Student: How does a small helical protein grip a surface that is crowded with lysines and arginines but also exposes a hydrophobic patch? That is the problem at this site on the alkylated DNA repair dioxygenase AlkB from Alteromonadaceae.

The target sequence is: MQSDLFHTSTPGLQALPLKDAQVSYQPDWLSEQAASTLITQLQQSLPWRQDTIKLYGKSVSIPRLQSWHGAPHCEYTYSGLRMKPHPMPEALGALQQRLTDELGAPFNCVLANWYRDGQDGMGLHADDEPELGEEPVIASVSLGAERKFSFKHLPTGERTDIQLENGSLLVMAGQTQRFYHHGLSKTRKIIDGRINLTFRYISPDLCKYTSLSNHN

The starting minibinder, 92 residues long, is: SDAERRRRLDLEALDEILAYFDAKLAAAGEEERPRLEADRKILYDLVGAIAEAVEAGKVSAKEMDADLNFLLDRRFTEDDDEFFDELQARLR

Predicted starting complex, target first:
């Protein structure tokens, strides 16, 4: 019934047939050339780091590089350390403005994830931190190698996989984070790197905590 | 008790993960084997730490689900998704 709520000012977005969710996908949001140029630029220019988490006293590096950018109030806490966002680079700011205009959501931060090869990935999770609100609009721009992205419906366990293409846009909205986990599977295939740009809105009133560390 | 039964199920699931990985290692070709042997040491350390926390009653069902997703993310690939999906469904 409400599967088509994502068609605002972006006529190429297509709703995915995911139960209890509002997810849409556009494979050519950026041209191949624009996306390929952008990934090279970002690989060389962003302040990439590989964070470590502790799991029951064991230190484990996350299987990806990250760079966190946004409005000054978009702070998060990781391992007891407050992490301030880097300033928004012009290239990412241009994408953020375009997404804000097209989706009608007031994006103010972006987490860049660099998956260097098939050995990098991100486990199943939800973007359900309180500072994102009850029904966040989350825009994910993919650059570089095509990767399999999985949605898992929590009530039934049903898995749906899509391929996130170079230059594509994935939009998650509505109750998607309540009913689904999502993630990027590792693969043994020899593949080139991928950068994912995840645009979100963090309210100034909620900026004191970072539940975003669950996504690192 | 329910808590005791839950801890037993969690420990059994962790043992299944180790057995599943060791079967993958046993079937591995020569090119994969050195990486998988290195991964085995790290996997056993992580699983051991989780098992200690489970024995101590420090792991909720939600935390176990997150830990299983984390293990998948660290030492497994998309080829192993069905195994983890079935394992987590049993613990739900």

Tutor: Every structure here is modelled, and every effect on binding comes from a computed score rather than an experiment. Each variant is compared with the template, meaning the best design so far.

Student: In helix 4 of the binder, D81 forms salt bridges with target K148 and R159 and a hydrogen bond with S185. What does D81E do?

Tutor: Computed binding goes up sharply, and this variant becomes the template. E81 keeps the same partners, although it also comes near the like charge of target D161. A carboxylate plausibly suits this basic patch, but the contacts don't explain so large a gain.

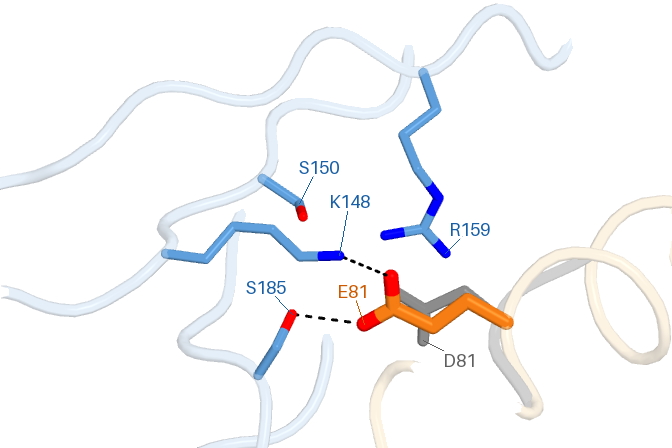
D81E with target K148, S150, R159 and S185, showing the old side chain in gray, the new one in orange and target residues in blue. Only one of the repeated predictions is pictured each time, with dashes for its possible hydrogen bonds; the text goes by what most predictions agree on, which may be fewer bonds.

Student: Binder D65, in helix 3, only grazes target H181. How does the same lengthening, D65E, fare there?

Tutor: It is inferior by the score, so D65 stays. E65 brushes target L154 instead, and such marginal contacts offer no clear reason for the drop.

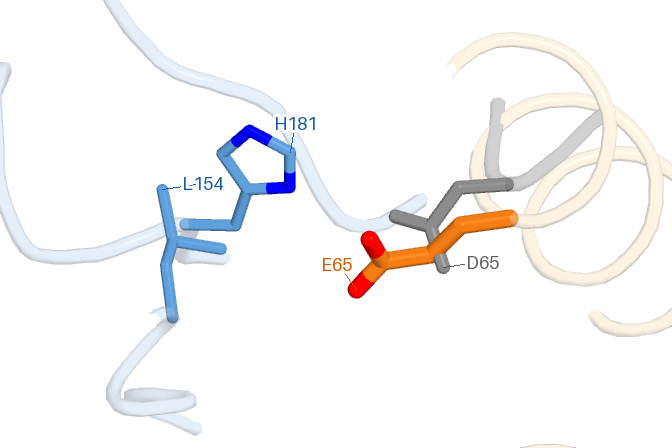
D65E with target L154 and H181.

Student: Also in helix 3, D73 lies against target M122 and G123 and hydrogen-bonds to their backbone, while its own backbone bonds to target K186. What about D73G?

Tutor: Computed binding goes up, and G73 joins the template. Glycine gives up those bonds and only skims target P63 and K186, while binder D79 gains a salt bridge with target R188. Perhaps the aspartate cost more to strip of water than its bonds repaid, or its removal lets neighboring residues settle better.

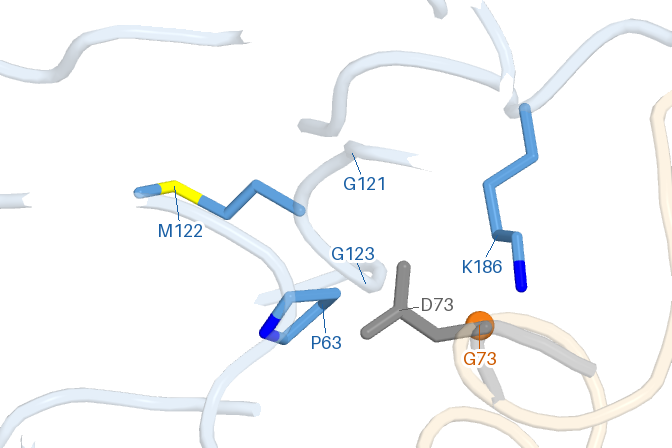
D73G with target P63, G121, M122, G123 and K186.

Student: Binder E81 pairs with target K148 and R159 and bonds to S185. What happens with E81H?

Tutor: Computed binding goes down steeply, and the template keeps E81. The variant has no reliably predicted pose, so its contacts can't be described. Histidine is bulky and mostly neutral, and it probably cannot replace a negative charge between those basic side chains.

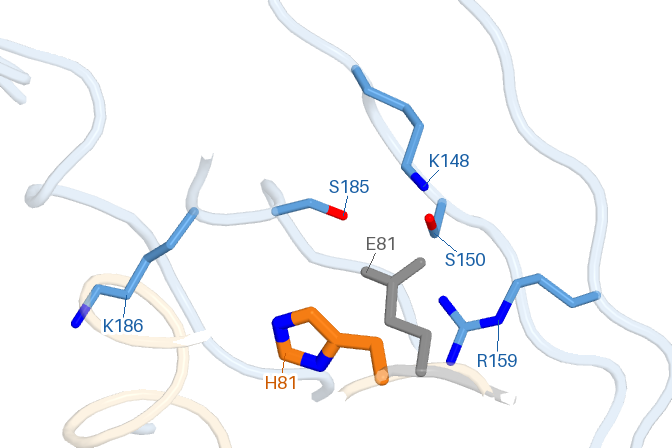
E81H laid onto the template's pose, with target K148, S150, R159, S185 and K186.

Student: R74, in helix 3, rests on target P63, sits near the positive R64 and bonds to K186 through its own backbone. What if it is trimmed, as R74A?

Tutor: The score is about level, and R74 stays. Alanine retains the backbone hydrogen bond, which needs no particular side chain. The lost packing and the relief from charge repulsion may offset each other.

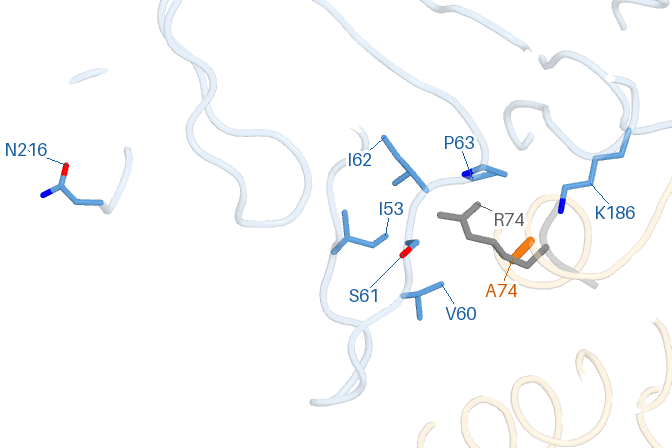
R74A with target V60, S61, I62, P63 and K186.

Student: D67, in the same helix, lies against target Y56 and hydrogen-bonds to it. How does D67N compare?

Tutor: Computed binding is essentially unchanged, so the substitution is not kept. Asparagine preserves both the packing and the bond, suggesting that the tyrosine's partner need not be charged.

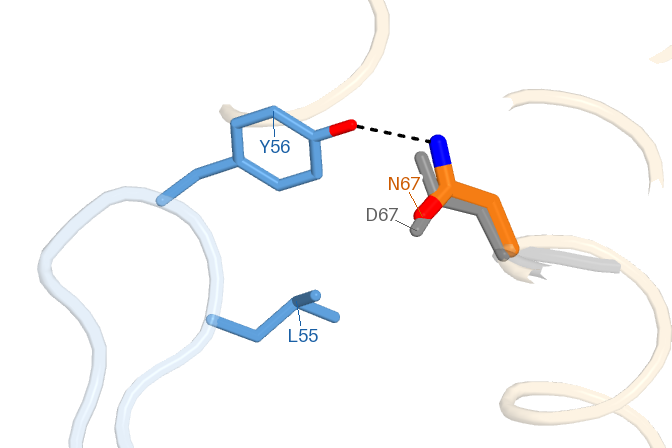
D67N with target L55 and Y56.

Student: Nearby, binder N69 leans on target L124. What comes of N69L?

Tutor: That variant is inferior by the score and is set aside. The binder adopts a different pose, in which L69 has no lasting target contact. Pairing leucine with leucine sounds reasonable, but the polar amide may help position the binder. With the whole pose shifted, the cause is uncertain.

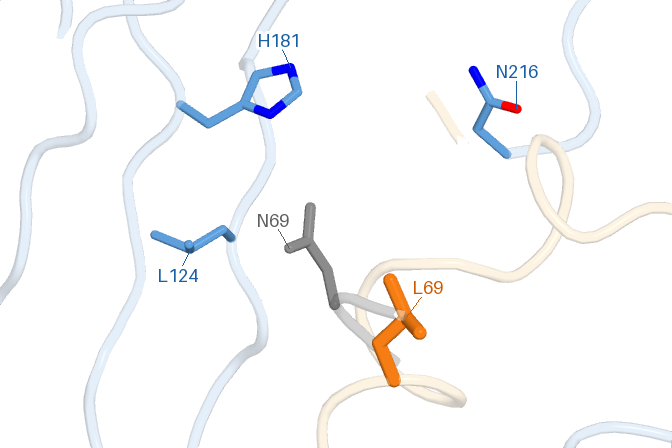
N69L with target L124, H181 and N216.

Student: R75, late in helix 3, makes only glancing contact with target K186. What does R75F give?

Tutor: A variant that is superior by the score, so F75 is carried forward. The ring only brushes target V60 and K186. Elsewhere, binder R35 gains packing and a hydrogen bond with target Q119, and binder L46 takes over from I50 against target L55. The benefit may come from removing a positive charge near K186, or from these indirect adjustments.

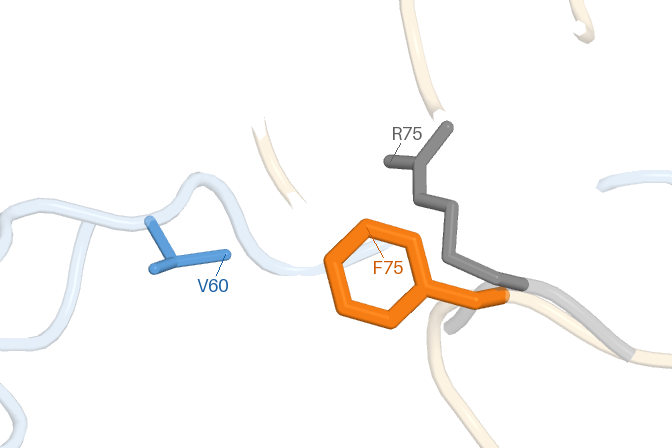
R75F with target V60.

Student: V59, in the loop between binder helices 2 and 3, touches target Y56. And V59M?

Tutor: Computed binding holds steady, and V59 remains. Methionine meets the same tyrosine, so its extra length apparently adds little.

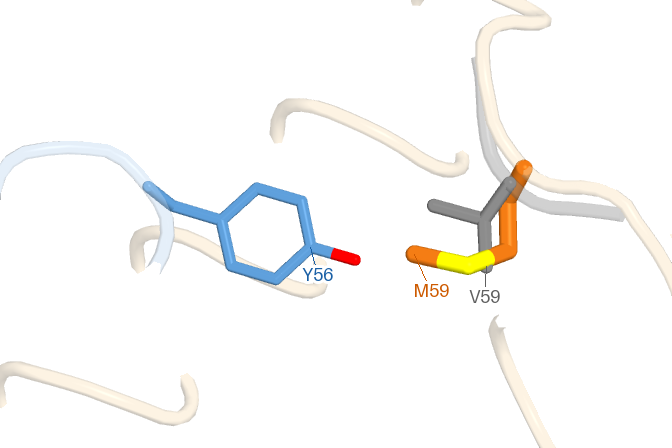
V59M with target Y56.

Student: R35, in helix 2, now lies against target Q119 and hydrogen-bonds to it. What does reversing the charge with R35D do?

Tutor: It makes little difference to the score and is not adopted. Aspartate hardly reaches Q119, which suggests that this contact contributes little.

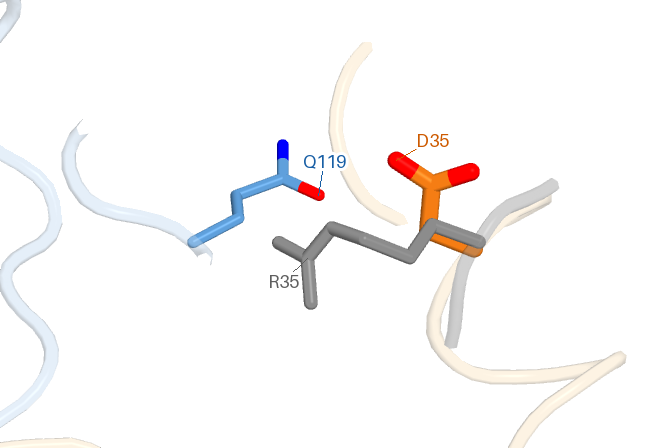
R35D with target Q119.

Student: L72, in helix 3, is just within reach of target R159. How does L72Q fare?

Tutor: It roughly ties with the template, which keeps leucine. Glutamine grazes target L124 and R159, and binder Q88 loses a hydrogen bond to target K152. Position 72 seems too peripheral for this swap to matter.

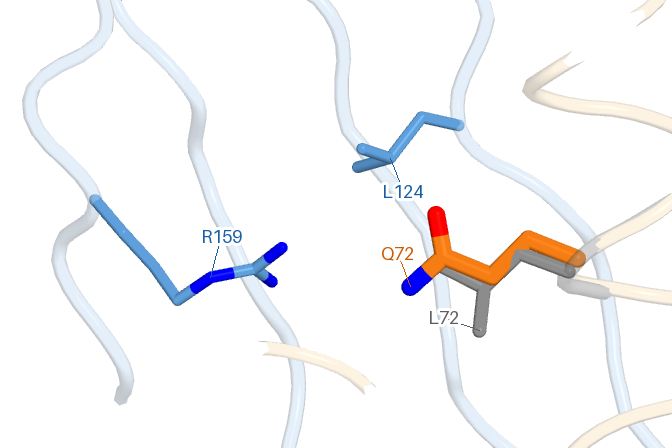
L72Q with target L124 and R159.

Student: And L72H, which puts a polar ring in place of that leucine near target R159?

Tutor: Computed binding again stays about where it was, and L72 is retained. Histidine lightly touches target S185, and the same Q88 bond disappears. Neither replacement makes a firm contact, which probably accounts for the tolerance.

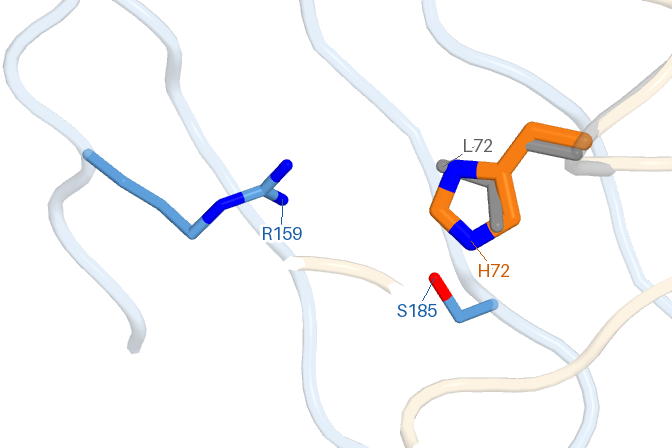
L72H with target R159 and S185.

Student: F70, in helix 3, sits on the hydrophobic strand residues I53, L55 and V60 of the target. What is the effect of F70Q?

Tutor: There is no appreciable change by the score, and F70 stays. Glutamine loses I53 and V60 but still meets L55. It also lies against the target's terminal residue, N216, and bonds to its backbone. That may compensate, though contacts with a chain end deserve caution.

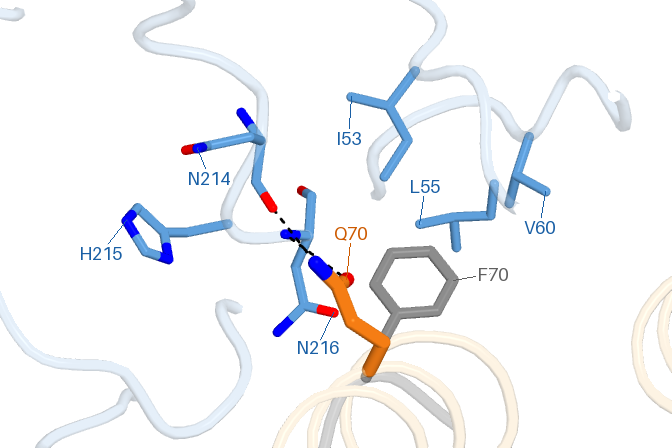
F70Q with target I53, L55, V60 and N216.

Student: E81 still bridges target K148 and R159 and bonds to S185. What if E81D restores the starting residue?

Tutor: Computed binding is about the same, and the template keeps E81. Aspartate holds both salt bridges without the S185 bond, while binder E78 gains packing against target K148. Glutamate's large earlier advantage is thus absent from a template carrying D73G/R75F. Taken with the histidine result, this suggests that the negative charge matters, while the preferred length depends on the surroundings.

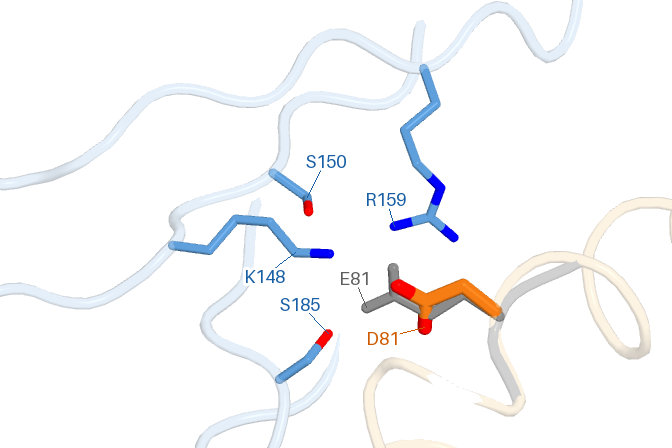
E81D with target K148, S150, R159 and S185.

Student: A49, in helix 2, touches target K58. What happens with the much larger side chain of A49Y?

Tutor: The variant scores on a par with the template and is not taken forward. Tyrosine reaches target Y56 as well as K58, while binder R74 loses its contact with target V60. There seems to be room for a ring, but no net reward.

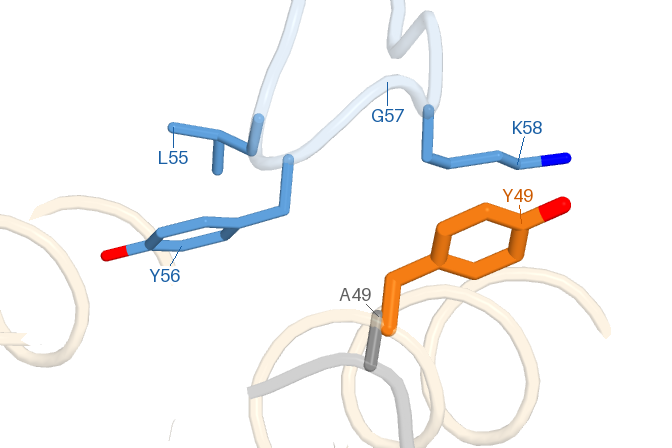
A49Y with target L55, Y56, G57 and K58.

Student: Returning to binder R35 and its hydrogen bond with target Q119, what about R35H?

Tutor: Computed binding scarcely moves, so arginine remains. Histidine has no persistent target contact, and the salt bridge from binder D45 to target K58 is lost too. As with aspartate, the Q119 contact looks dispensable.

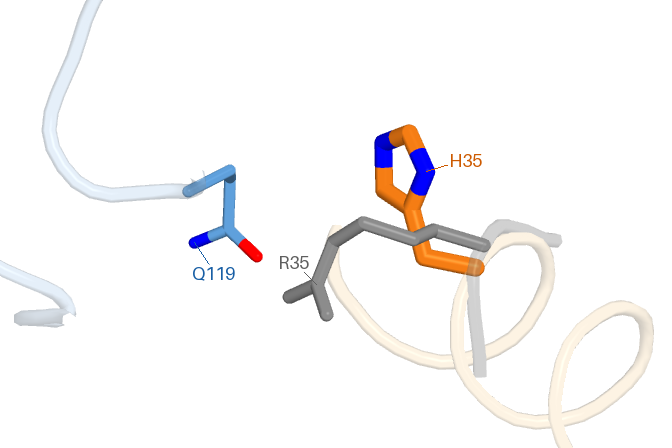
R35H with target Q119.

Student: What does F70P do, replacing the ring that covers target I53, L55 and V60?

Tutor: Computed binding goes down, and F70 is kept. Proline touches target L55 and N216, much as glutamine does, but lacks the hydrogen bond. Since glutamine is tolerated, losing the ring is unlikely to be the whole cause. Proline has no backbone NH and probably strains helix 3.

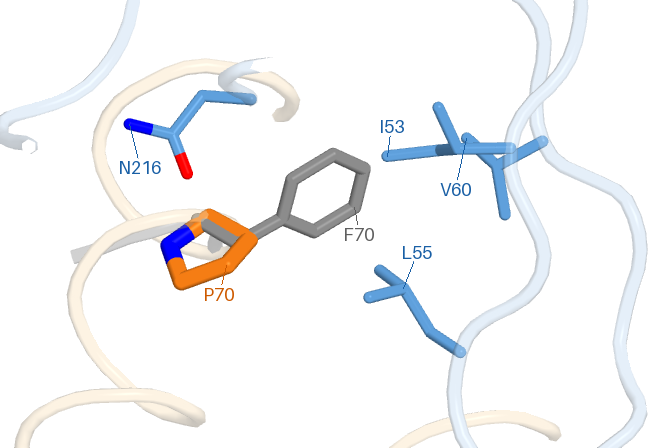
F70P with target I53, L55, V60 and N216.

Student: E78, in helix 4, makes a salt bridge with target K148, lies against and hydrogen-bonds to T187, and pairs backbone to backbone with K186. How does E78N compare?

Tutor: It is about even by the score, leaving E78 in place. Asparagine keeps the backbone bond and the T187 packing, but loses the salt bridge and the T187 hydrogen bond. Main-chain placement may count for more than charge here.

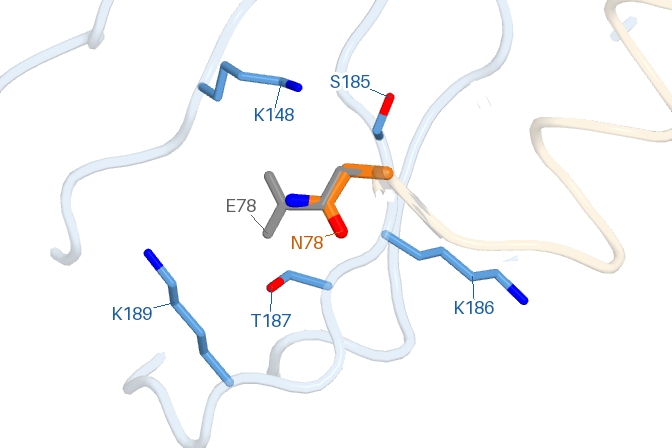
E78N with target K148, S185, K186, T187 and K189.

Student: Which design comes out best overall?

Tutor: The one carrying D73G/R75F/D81E. Its computed binding is far above that of the start, and its interface is predicted with confidence.

Its sequence is: SDAERRRRLDLEALDEILAYFDAKLAAAGEEERPRLEADRKILYDLVGAIAEAVEAGKVSAKEMDADLNFLLGRFFTEDDEEFFDELQARLR

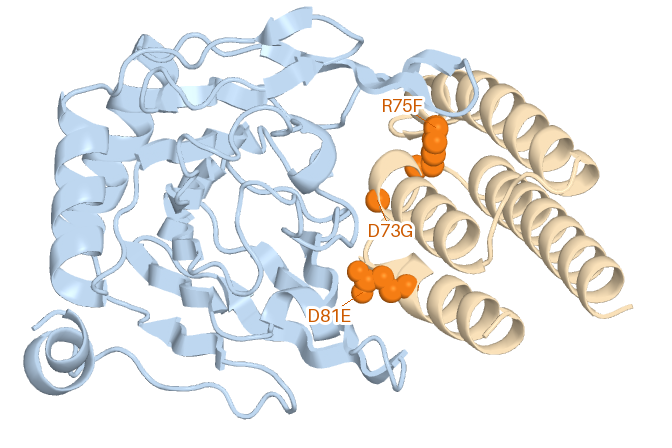
The whole final complex, with the target pale blue, the binder pale orange and the D73G/R75F/D81E substitutions as orange spheres.

Student: So what does this target want from a binder?

Tutor: The predictions favor an acidic helix 4 facing the target's basic residues. The clearest preference is for a carboxylate at binder position 81, between target K148 and R159, with either glutamate or aspartate serving in the final template. Binder D85 pairs with target K152 and R159, and binder E32 and D79 with target R188, though no variant tests these positions. Binder positions 74 and 78 hold target K186 through their backbones, and each tolerates a smaller, neutral side chain.

Across the site, binder L46, A49, I50, A53, V59 and F70 cover the patch around target L55, Y56 and K58. Extra bulk at 49 or 59 brings no predicted gain, 70 accepts glutamine, and 67 can bond to target Y56 as an acid or an amide. In helix 3, the predictions favor glycine over aspartate at 73 and phenylalanine over arginine at 75. They argue against histidine at 81, proline at 70, leucine in place of the polar N69, and lengthening D65 to glutamate.